# Nanobody design against a clostridial MoaD/ThiS family protein

The target was a MoaD/ThiS family protein from Clostridia, or possibly one domain of it.

Target sequence: MRVNVHFYADGIDMFVPGAKFGEKVQVDVPSDSTVGDVLKQLGIPVNVFTLVVNGKVTTSEKKCSENDTIYLLEAVNGA

Starting nanobody (VHH): EVQLVESGGGLVQAGGSLRLSCVASGITDGLGASAWYRQPPGNERDWVATIVEETEVYADSVKGRFTVSRDNAKNTLYLQMNSLEPEDTATYYCWDYRHRIWGQGTLVTVSS

Predicted structure:
């Protein structure tokens, strides 16, 4: 199963060396994988960034579908 | 220097509509991802909506009533607010994820 990950967060290079704002990567994962499984394969902690899939803020527990796009956004809470 | 300026706020009756604008100036590298936040009187700033590429994401409290959009030719974000309720009263701010900046805000007051 192929999933797309788009980085729209300033701190992503702390976890993915060389990653830049707006950069996109493709990840091949098993067909029963969650968003959290995709993030772990990239070395990204599951609780640092806001996760958006299919037009919804979601959690790392959401199951992925073929060609899903996961947006990683800076978490801007109350600040 | 990048600056964001919100406008379109005002006083409106419950059930009414407003359209907010956020004009970005000094942009050379595009907006990429942008959001609307709001700060109700005496409260913290709350997330309202985000637009990233062609994807729109909304807080549950505004879903179905608000629409975020972008005009890239004008470097302008919009927030169309329909079916307004008194709980929507707040100062509305735009946020730019790429440049990590806020606008100065525009006040929306919804009367019952």
């Amino acid at each position: 199963m192929r999933v797309n990950v788009h980085f729209y967060a300033d701190g992503i290079d702390m976890f993915v060396p060389g990653a830049k704002f707006g950069e996109k990567v493709q990840v091949d994962v098993p067909s029963d994988s969650t968003v959290g499984d995709v993030l772990k394969q990239l070395g990204i902690p599951v609780n640092v960034f806001t996760l958006v899939v299919n037009g919804k803020v979601t959690t790392s527990e959401k199951k992925c579908s073929e060609n899903d796009t996961i947006y990683l956004l800076e978490a801007v809470n109350g600040a | 220097e990048v600056q964001l300026v919100e406008s379109g706020g005002g006083l409106v009756q419950a059930g009414g509509s407003l359209r907010l604008s956020c004009v970005a100036s000094g942009i050379t590298d595009g907006l990429g991802a942008s959001a609307w936040y709001r700060q109700p009187p005496g409260n913290e700033r709350d997330w309202v909506a985000t637009i990233v590429e062609e994807t729109e994401v909304y807080a549950d409290s505004v879903k179905g009533r608000f629409t975020v959009s972008r005009d890239n030719a004008k470097n302008t974000l919009y927030l169309q607010m329909n079916s307004l309720e008194p709980e929507d009263t707040a100062t509305y701010y735009c946020w730019d994820y790429r440049h990590r900046i806020w606008g100065q805000g525009t006040l929306v007051t919804v009367s019952s």

The target site comprised strand residues His6, Tyr8, Lys24, Val52, Tyr71 and Leu73, and loop residues Asp10, Phe21, Gly55, Lys56, Val57, Glu74 and Val76. Numbering ran sequentially along each chain rather than following an antibody scheme. All structures and binding outcomes here came from computation, and none was measured. Each round mutated the baseline, meaning the best binder up to that point.

Round 1. Gly32Asn in CDR1, Thr55Lys in CDR2 and Arg100Lys in CDR3 together ranked worse than the starting design. Neither nanobody could be placed reliably on the target, so no contacts explained the difference.

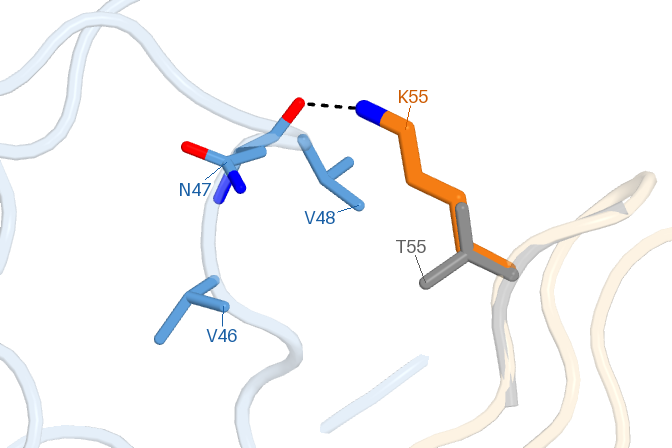
Thr55Lys near target Val46, Asn47 and Val48, with the overlaid old side chain gray, the new one orange and target residues blue. The close-ups each come from a single predicted structure, whose polar contacts are dashed; the text counts only contacts that most of the models share.

Round 2. Val57Phe in CDR2 was computed to be unfavorable. The binding geometry was uncertain with either side chain, leaving the cost of the larger aromatic group unexplained.

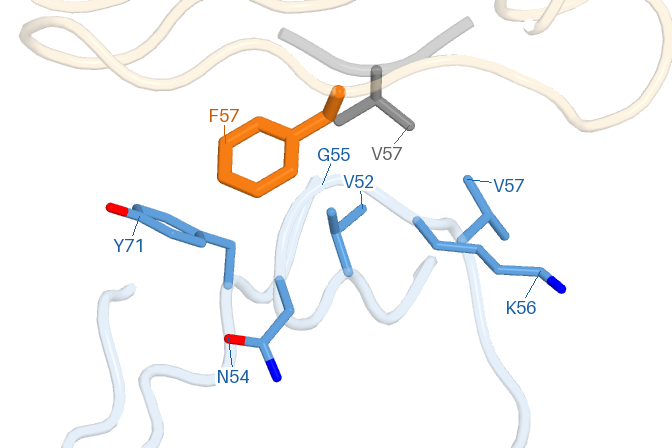
Val57Phe with target Val52, Gly55, Lys56 and Val57.

Round 3. Thr50Leu in CDR2 scored above the starting design and became the baseline. A well-defined complex emerged, with Leu50 resting against target Val52. Replacing a short, polar side chain with a longer hydrocarbon probably gave the binder a foothold on this nonpolar strand surface.

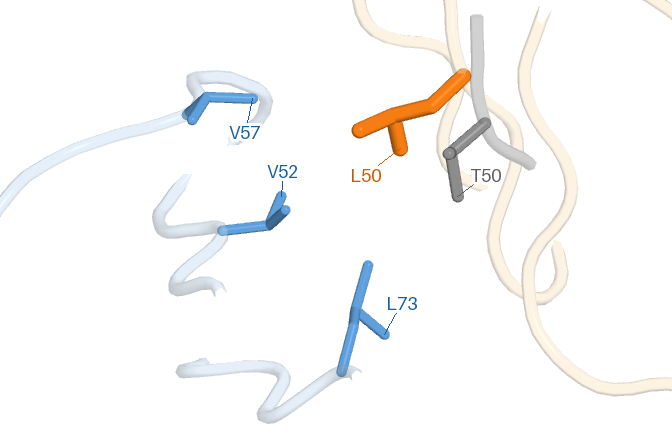
Thr50Leu with target Val52, Val57 and Leu73.

Round 4. Arg98Ser in CDR3 had a strongly negative predicted effect. Arg98 had lain against target Phe21 and formed a salt bridge with target Asp10. Serine offered neither the reach nor the charge, which may explain why the binder no longer had a clear placement.

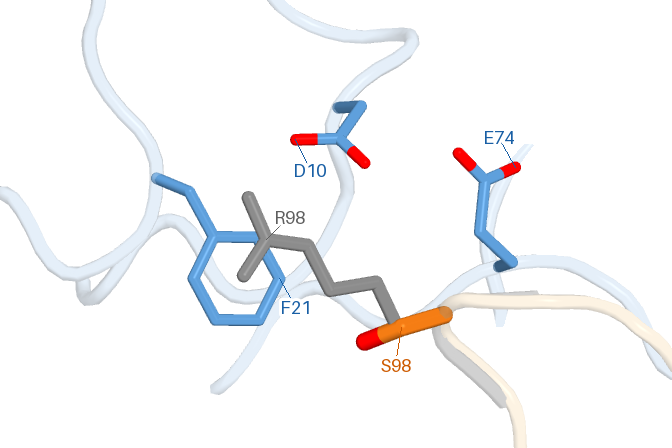
Arg98Ser overlaid beside target Asp10, Phe21 and Glu74.

Round 5. Leu50Thr, His99Tyr and Arg100Lys ranked far worse, and the complex became uncertain. Leu50 had contacted target Val52 and Arg100 target Glu74, while His99 in CDR3 had no consistent partner. Undoing the leucine gain was a likely contributor, although the effects could not be separated.

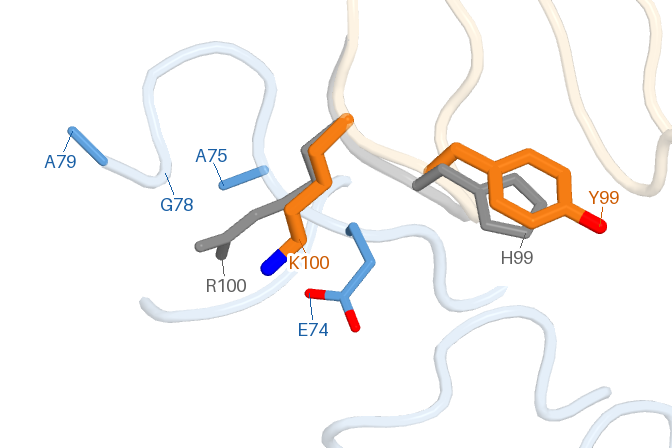
Arg100Lys and His99Tyr overlaid beside target Glu74 and Ala75.

Round 6. Leu50Thr, Val52Ile and Thr55Ile, all in CDR2, scored below the baseline. The complex stayed defined, but Thr50 lost target Val52 and only grazed Leu73. Ile52 kept target Tyr8 and Tyr71 and added Leu73, while Ile55 settled against Tyr71. Among other shifts, binder Glu53 lost its hydrogen bond to target His6. The added packing apparently did not repay these losses.

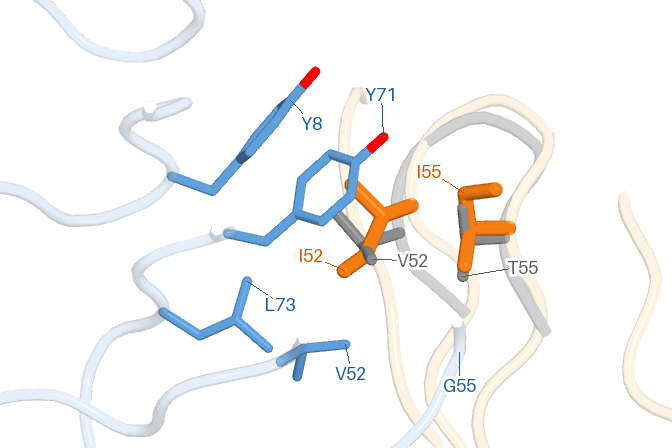
Val52Ile and Thr55Ile with target Tyr8, Tyr71 and Leu73.

Round 7. Gly32Thr, Leu50Tyr and Arg100Leu were computed to be highly unfavorable, with no dependable binding geometry. Tyrosine may have been too bulky where Leu50 had met target Val52, and leucine removed a positive charge beside target Glu74. Neither explanation was tested separately.

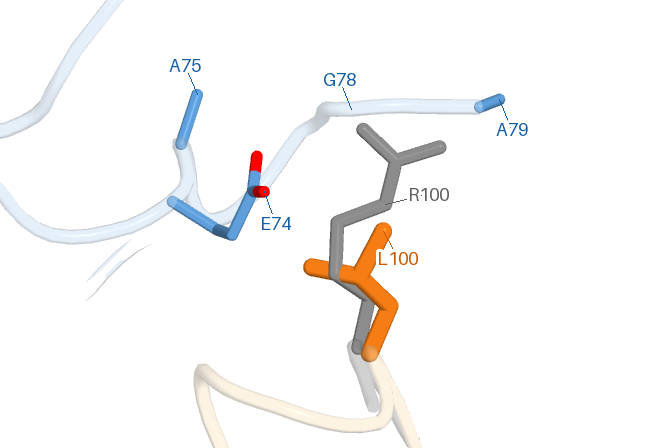
Arg100Leu overlaid beside target Glu74, Ala75, Gly78 and Ala79.

Round 8. Gly32Asp, Glu53Leu and Tyr97Arg scored far below the baseline and left the interface unresolved. Glu53 in CDR2 had hydrogen-bonded to target His6, Tyr8 and Tyr71 and formed a salt bridge with Lys24, none of which a leucine side chain could do. Tyr97 in CDR3 had covered target Thr50, Leu73 and Val76, a largely nonpolar patch probably ill suited to arginine.

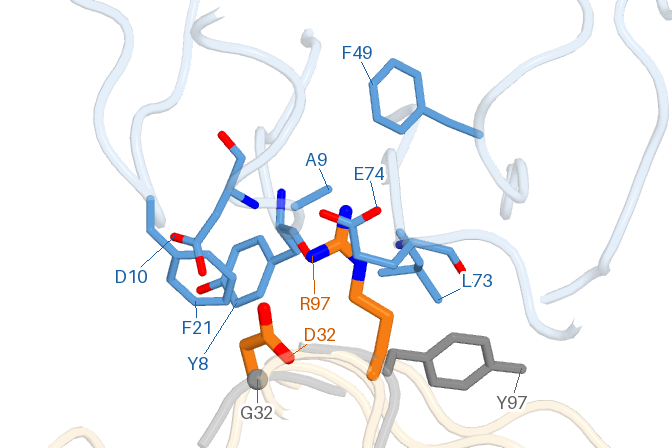
Tyr97Arg and Gly32Asp overlaid beside target Tyr8, Asp10, Phe21 and Leu73.

Round 9. For Val52Asn, Tyr97Asp and Arg100Glu, the predicted effect was strongly negative. No reliable complex remained. Polar groups replaced the valine against target Tyr8 and Tyr71 and the ring against target Leu73, while a like charge was introduced where Arg100 had met target Glu74. Any of these could have hurt.

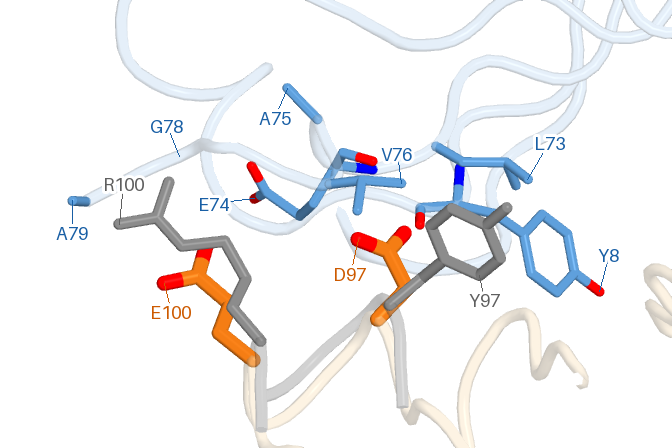
Tyr97Asp and Arg100Glu overlaid beside target Leu73, Glu74 and Val76.

Round 10. Gly32Arg, Leu50Gly and Arg98Ser ranked far worse, with the binder's position unclear. Glycine removed the side chain that had reached target Val52, and Arg98Ser had already been damaging alone. Little could therefore be learned about arginine at position 32.

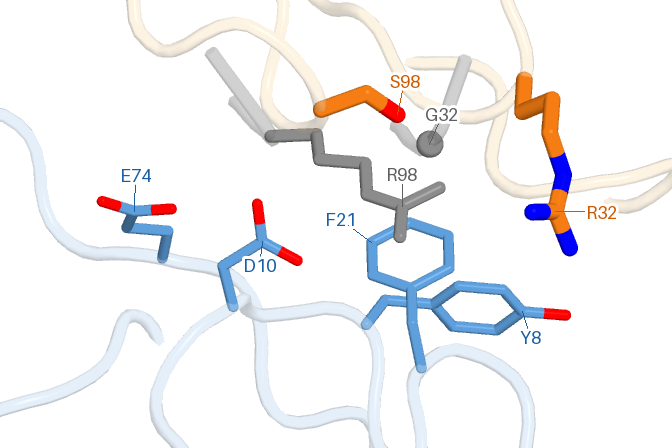
Arg98Ser and Gly32Arg with target Tyr8, Asp10, Phe21 and Glu74.

Round 11. Ser34Ala, Thr55Val and His99Arg were computed to be favorable, and all three entered the baseline. Val55 pressed against target Tyr71, which threonine had only brushed, while positions 34 in CDR1 and 99 had no stable target contact before or after. Binder Leu50 and Val52 gained target Leu73, binder Ala33 moved from Leu73 to Tyr8, and binder Tyr97 lost target Thr50. Binder Asp29 also ceased to sit near the like-charged target Asp10. Better nonpolar packing and less repulsion were plausible causes, but no single mutation could be credited.

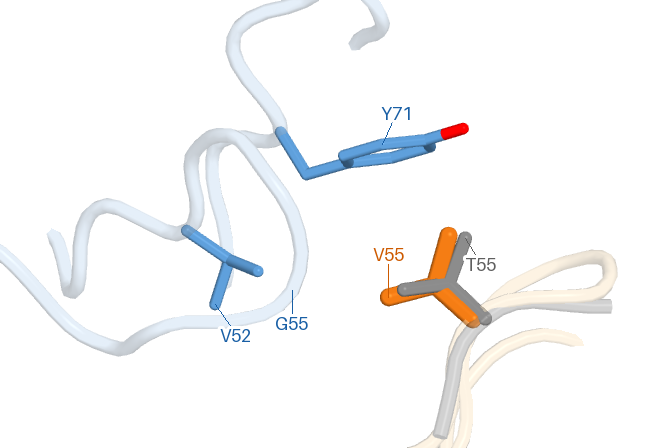
Thr55Val with target Val52, Gly55 and Tyr71.

Round 12. Val52Leu scored far below the new baseline. The binder's valine had nestled among target Tyr8, Tyr71 and Leu73, whereas leucine gave no trustworthy arrangement. Since the Ile52 variant in round 6 had kept a defined complex, branching close to the backbone may have mattered more than hydrophobicity alone.

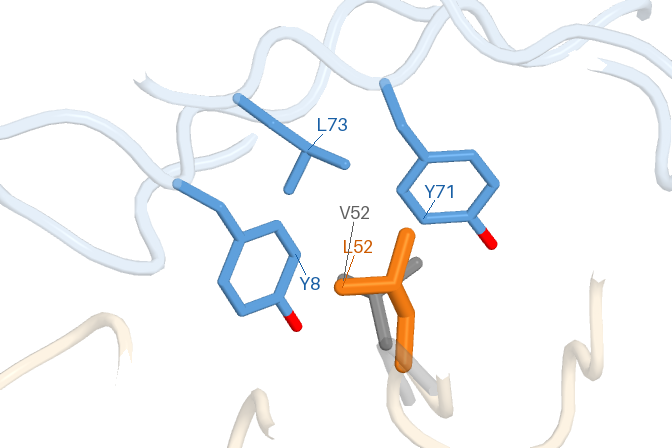
Val52Leu with target Tyr8, Tyr71 and Leu73.

Round 13. Arg100His ranked about level with the baseline and was not kept. Histidine preserved the packing against target Glu74 and added a hydrogen bond to it, while binder Leu50 lost target Val52. Position 100 thus seemed to tolerate another polar partner for the glutamate.

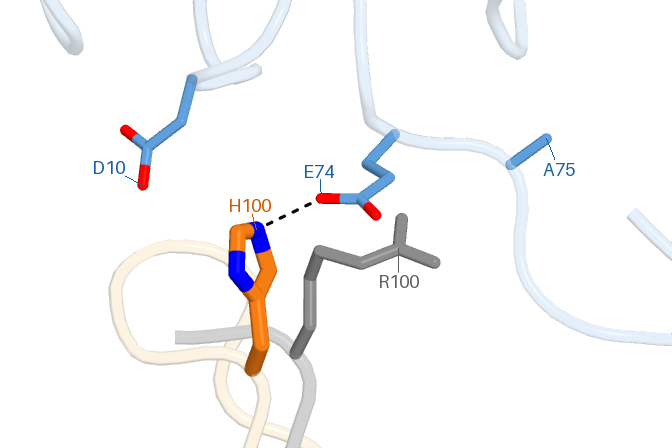
Arg100His with target Asp10, Glu74 and Ala75.

Round 14. Arg98Ile was computed to be very unfavorable, and the binding geometry became uncertain. Arginine had paired with target Asp10 while leaning on Phe21. With both serine and isoleucine faring badly, the position appeared to need length, positive charge or both.

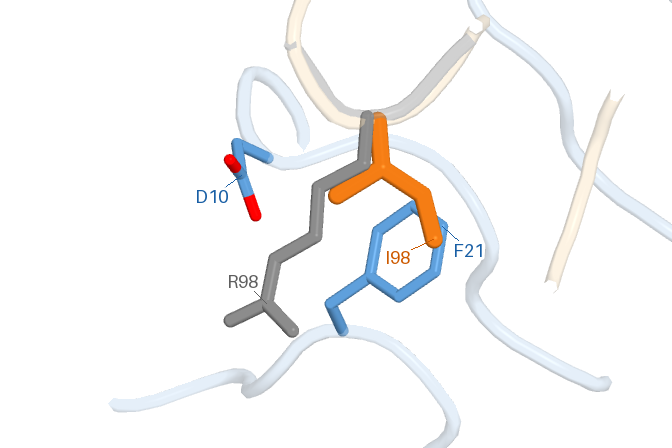
Arg98Ile overlaid beside target Asp10 and Phe21.

Round 15. The predicted effect of Tyr97Lys was strongly negative. Tyrosine had rested on target Leu73 and Glu74. Although lysine could in principle pair with that glutamate, no clear complex formed, suggesting that the ring's broad surface mattered more than a complementary charge.

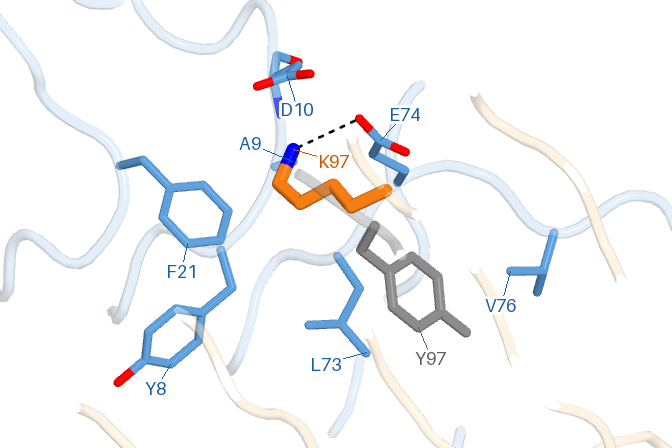
Tyr97Lys with target Phe21, Leu73, Glu74 and Val76.

Round 16. Leu50Tyr, Val52Ile and Arg98Val ranked far worse and could not be positioned reliably. Valine could not keep the salt bridge to target Asp10, and tyrosine may have crowded target Val52 and Leu73. Earlier rounds made these likelier causes than Ile52, though none was isolated here.

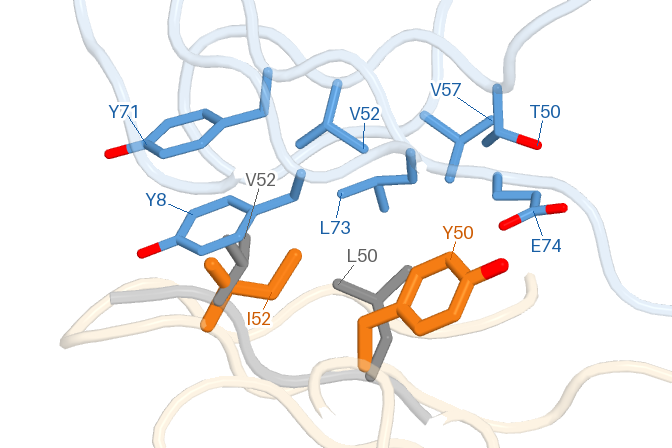
Val52Ile and Leu50Tyr with target Tyr8, Val52, Tyr71 and Leu73.

Round 17. Tyr97Ser scored far below the baseline, leaving no settled interface. Serine retained a hydroxyl but lacked the ring that had spanned target Leu73 and Glu74, again pointing to aromatic packing as the useful feature.

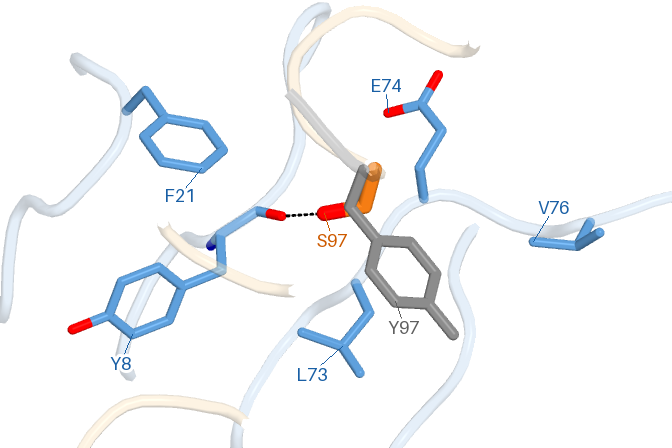
Tyr97Ser with target Tyr8, Phe21, Leu73 and Glu74.

Round 18. Glu53Phe had a large negative predicted effect, and the binder's placement became doubtful. A phenyl ring might have packed against target Tyr8 and Tyr71, but it could not replace glutamate's hydrogen bonds to them and His6, or its salt bridge to Lys24. That polar network appeared central to the interface.

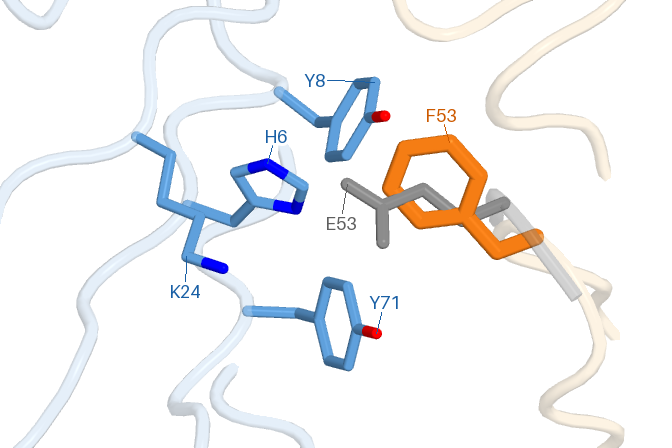
Glu53Phe with target His6, Tyr8, Lys24 and Tyr71.

Round 19. Gly32Glu ranked better and was carried forward. Like glycine, glutamate only skimmed target Tyr8 and Phe21, so its own contacts did not explain the gain. Elsewhere, framework Tyr37 gained a hydrogen bond to the backbone of target Val76, binder Val57 met target Val52, and binder Tyr97 reached target Phe21. The benefit may have come indirectly, through a change in how the binder sat.

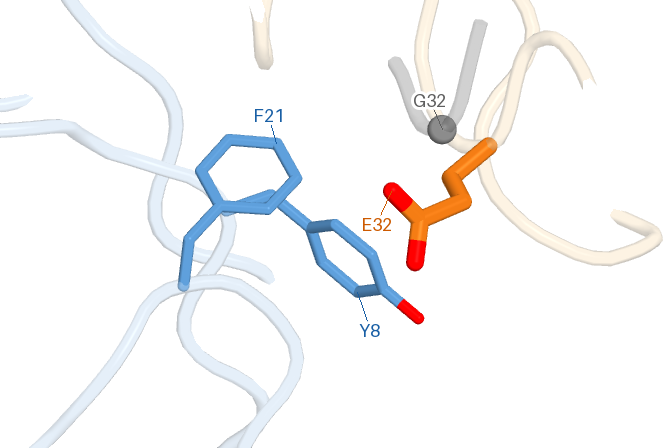
Gly32Glu with target Tyr8 and Phe21.

The best design overall came from round 19 and carried Gly32Glu, Ser34Ala, Thr50Leu, Thr55Val and His99Arg. It ranked far better than the start, and its interface was predicted with confidence.

Final sequence: EVQLVESGGGLVQAGGSLRLSCVASGITDGLEAAAWYRQPPGNERDWVALIVEEVEVYADSVKGRFTVSRDNAKNTLYLQMNSLEPEDTATYYCWDYRRRIWGQGTLVTVSS

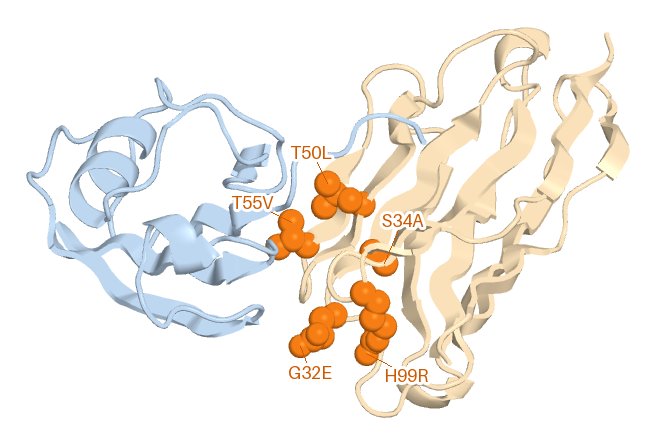
The final complex, with the target pale blue, the binder pale orange and side chains that differ from the start as orange spheres.

Against this target, the predictions favored a CDR2 combining closely fitted aliphatic side chains with an acidic anchor. Binder Leu50, Val52 and Val55 covered the surface formed by target Tyr8, Tyr71 and Leu73, while binder Glu53 engaged target His6, Tyr8, Tyr71 and Lys24. Binder Val57 extended the packing to target Val52, Gly55 and Lys56. In CDR1, Ala33 lay against target Tyr8, and glutamate was preferred to glycine at position 32.

In CDR3, the predictions favored aromatic Tyr97 against target Phe21, Leu73 and Glu74, and arginine at position 98. In the final complex Arg98 kept its contact with target Phe21 but not its earlier salt bridge, so its reach may have mattered as much as its charge. Arg100 touched target Asp10 and formed a salt bridge with Glu74, although histidine had served about equally well. Framework residues completed the interface, with Tyr37, Trp95 of CDR3 and Trp102 gathered around target Val76, and Trp47 against target Val57.

The predictions argued against shortening Arg98, removing the ring of Tyr97, making Glu53 nonpolar, returning position 50 to threonine, or replacing binder Val52 with leucine.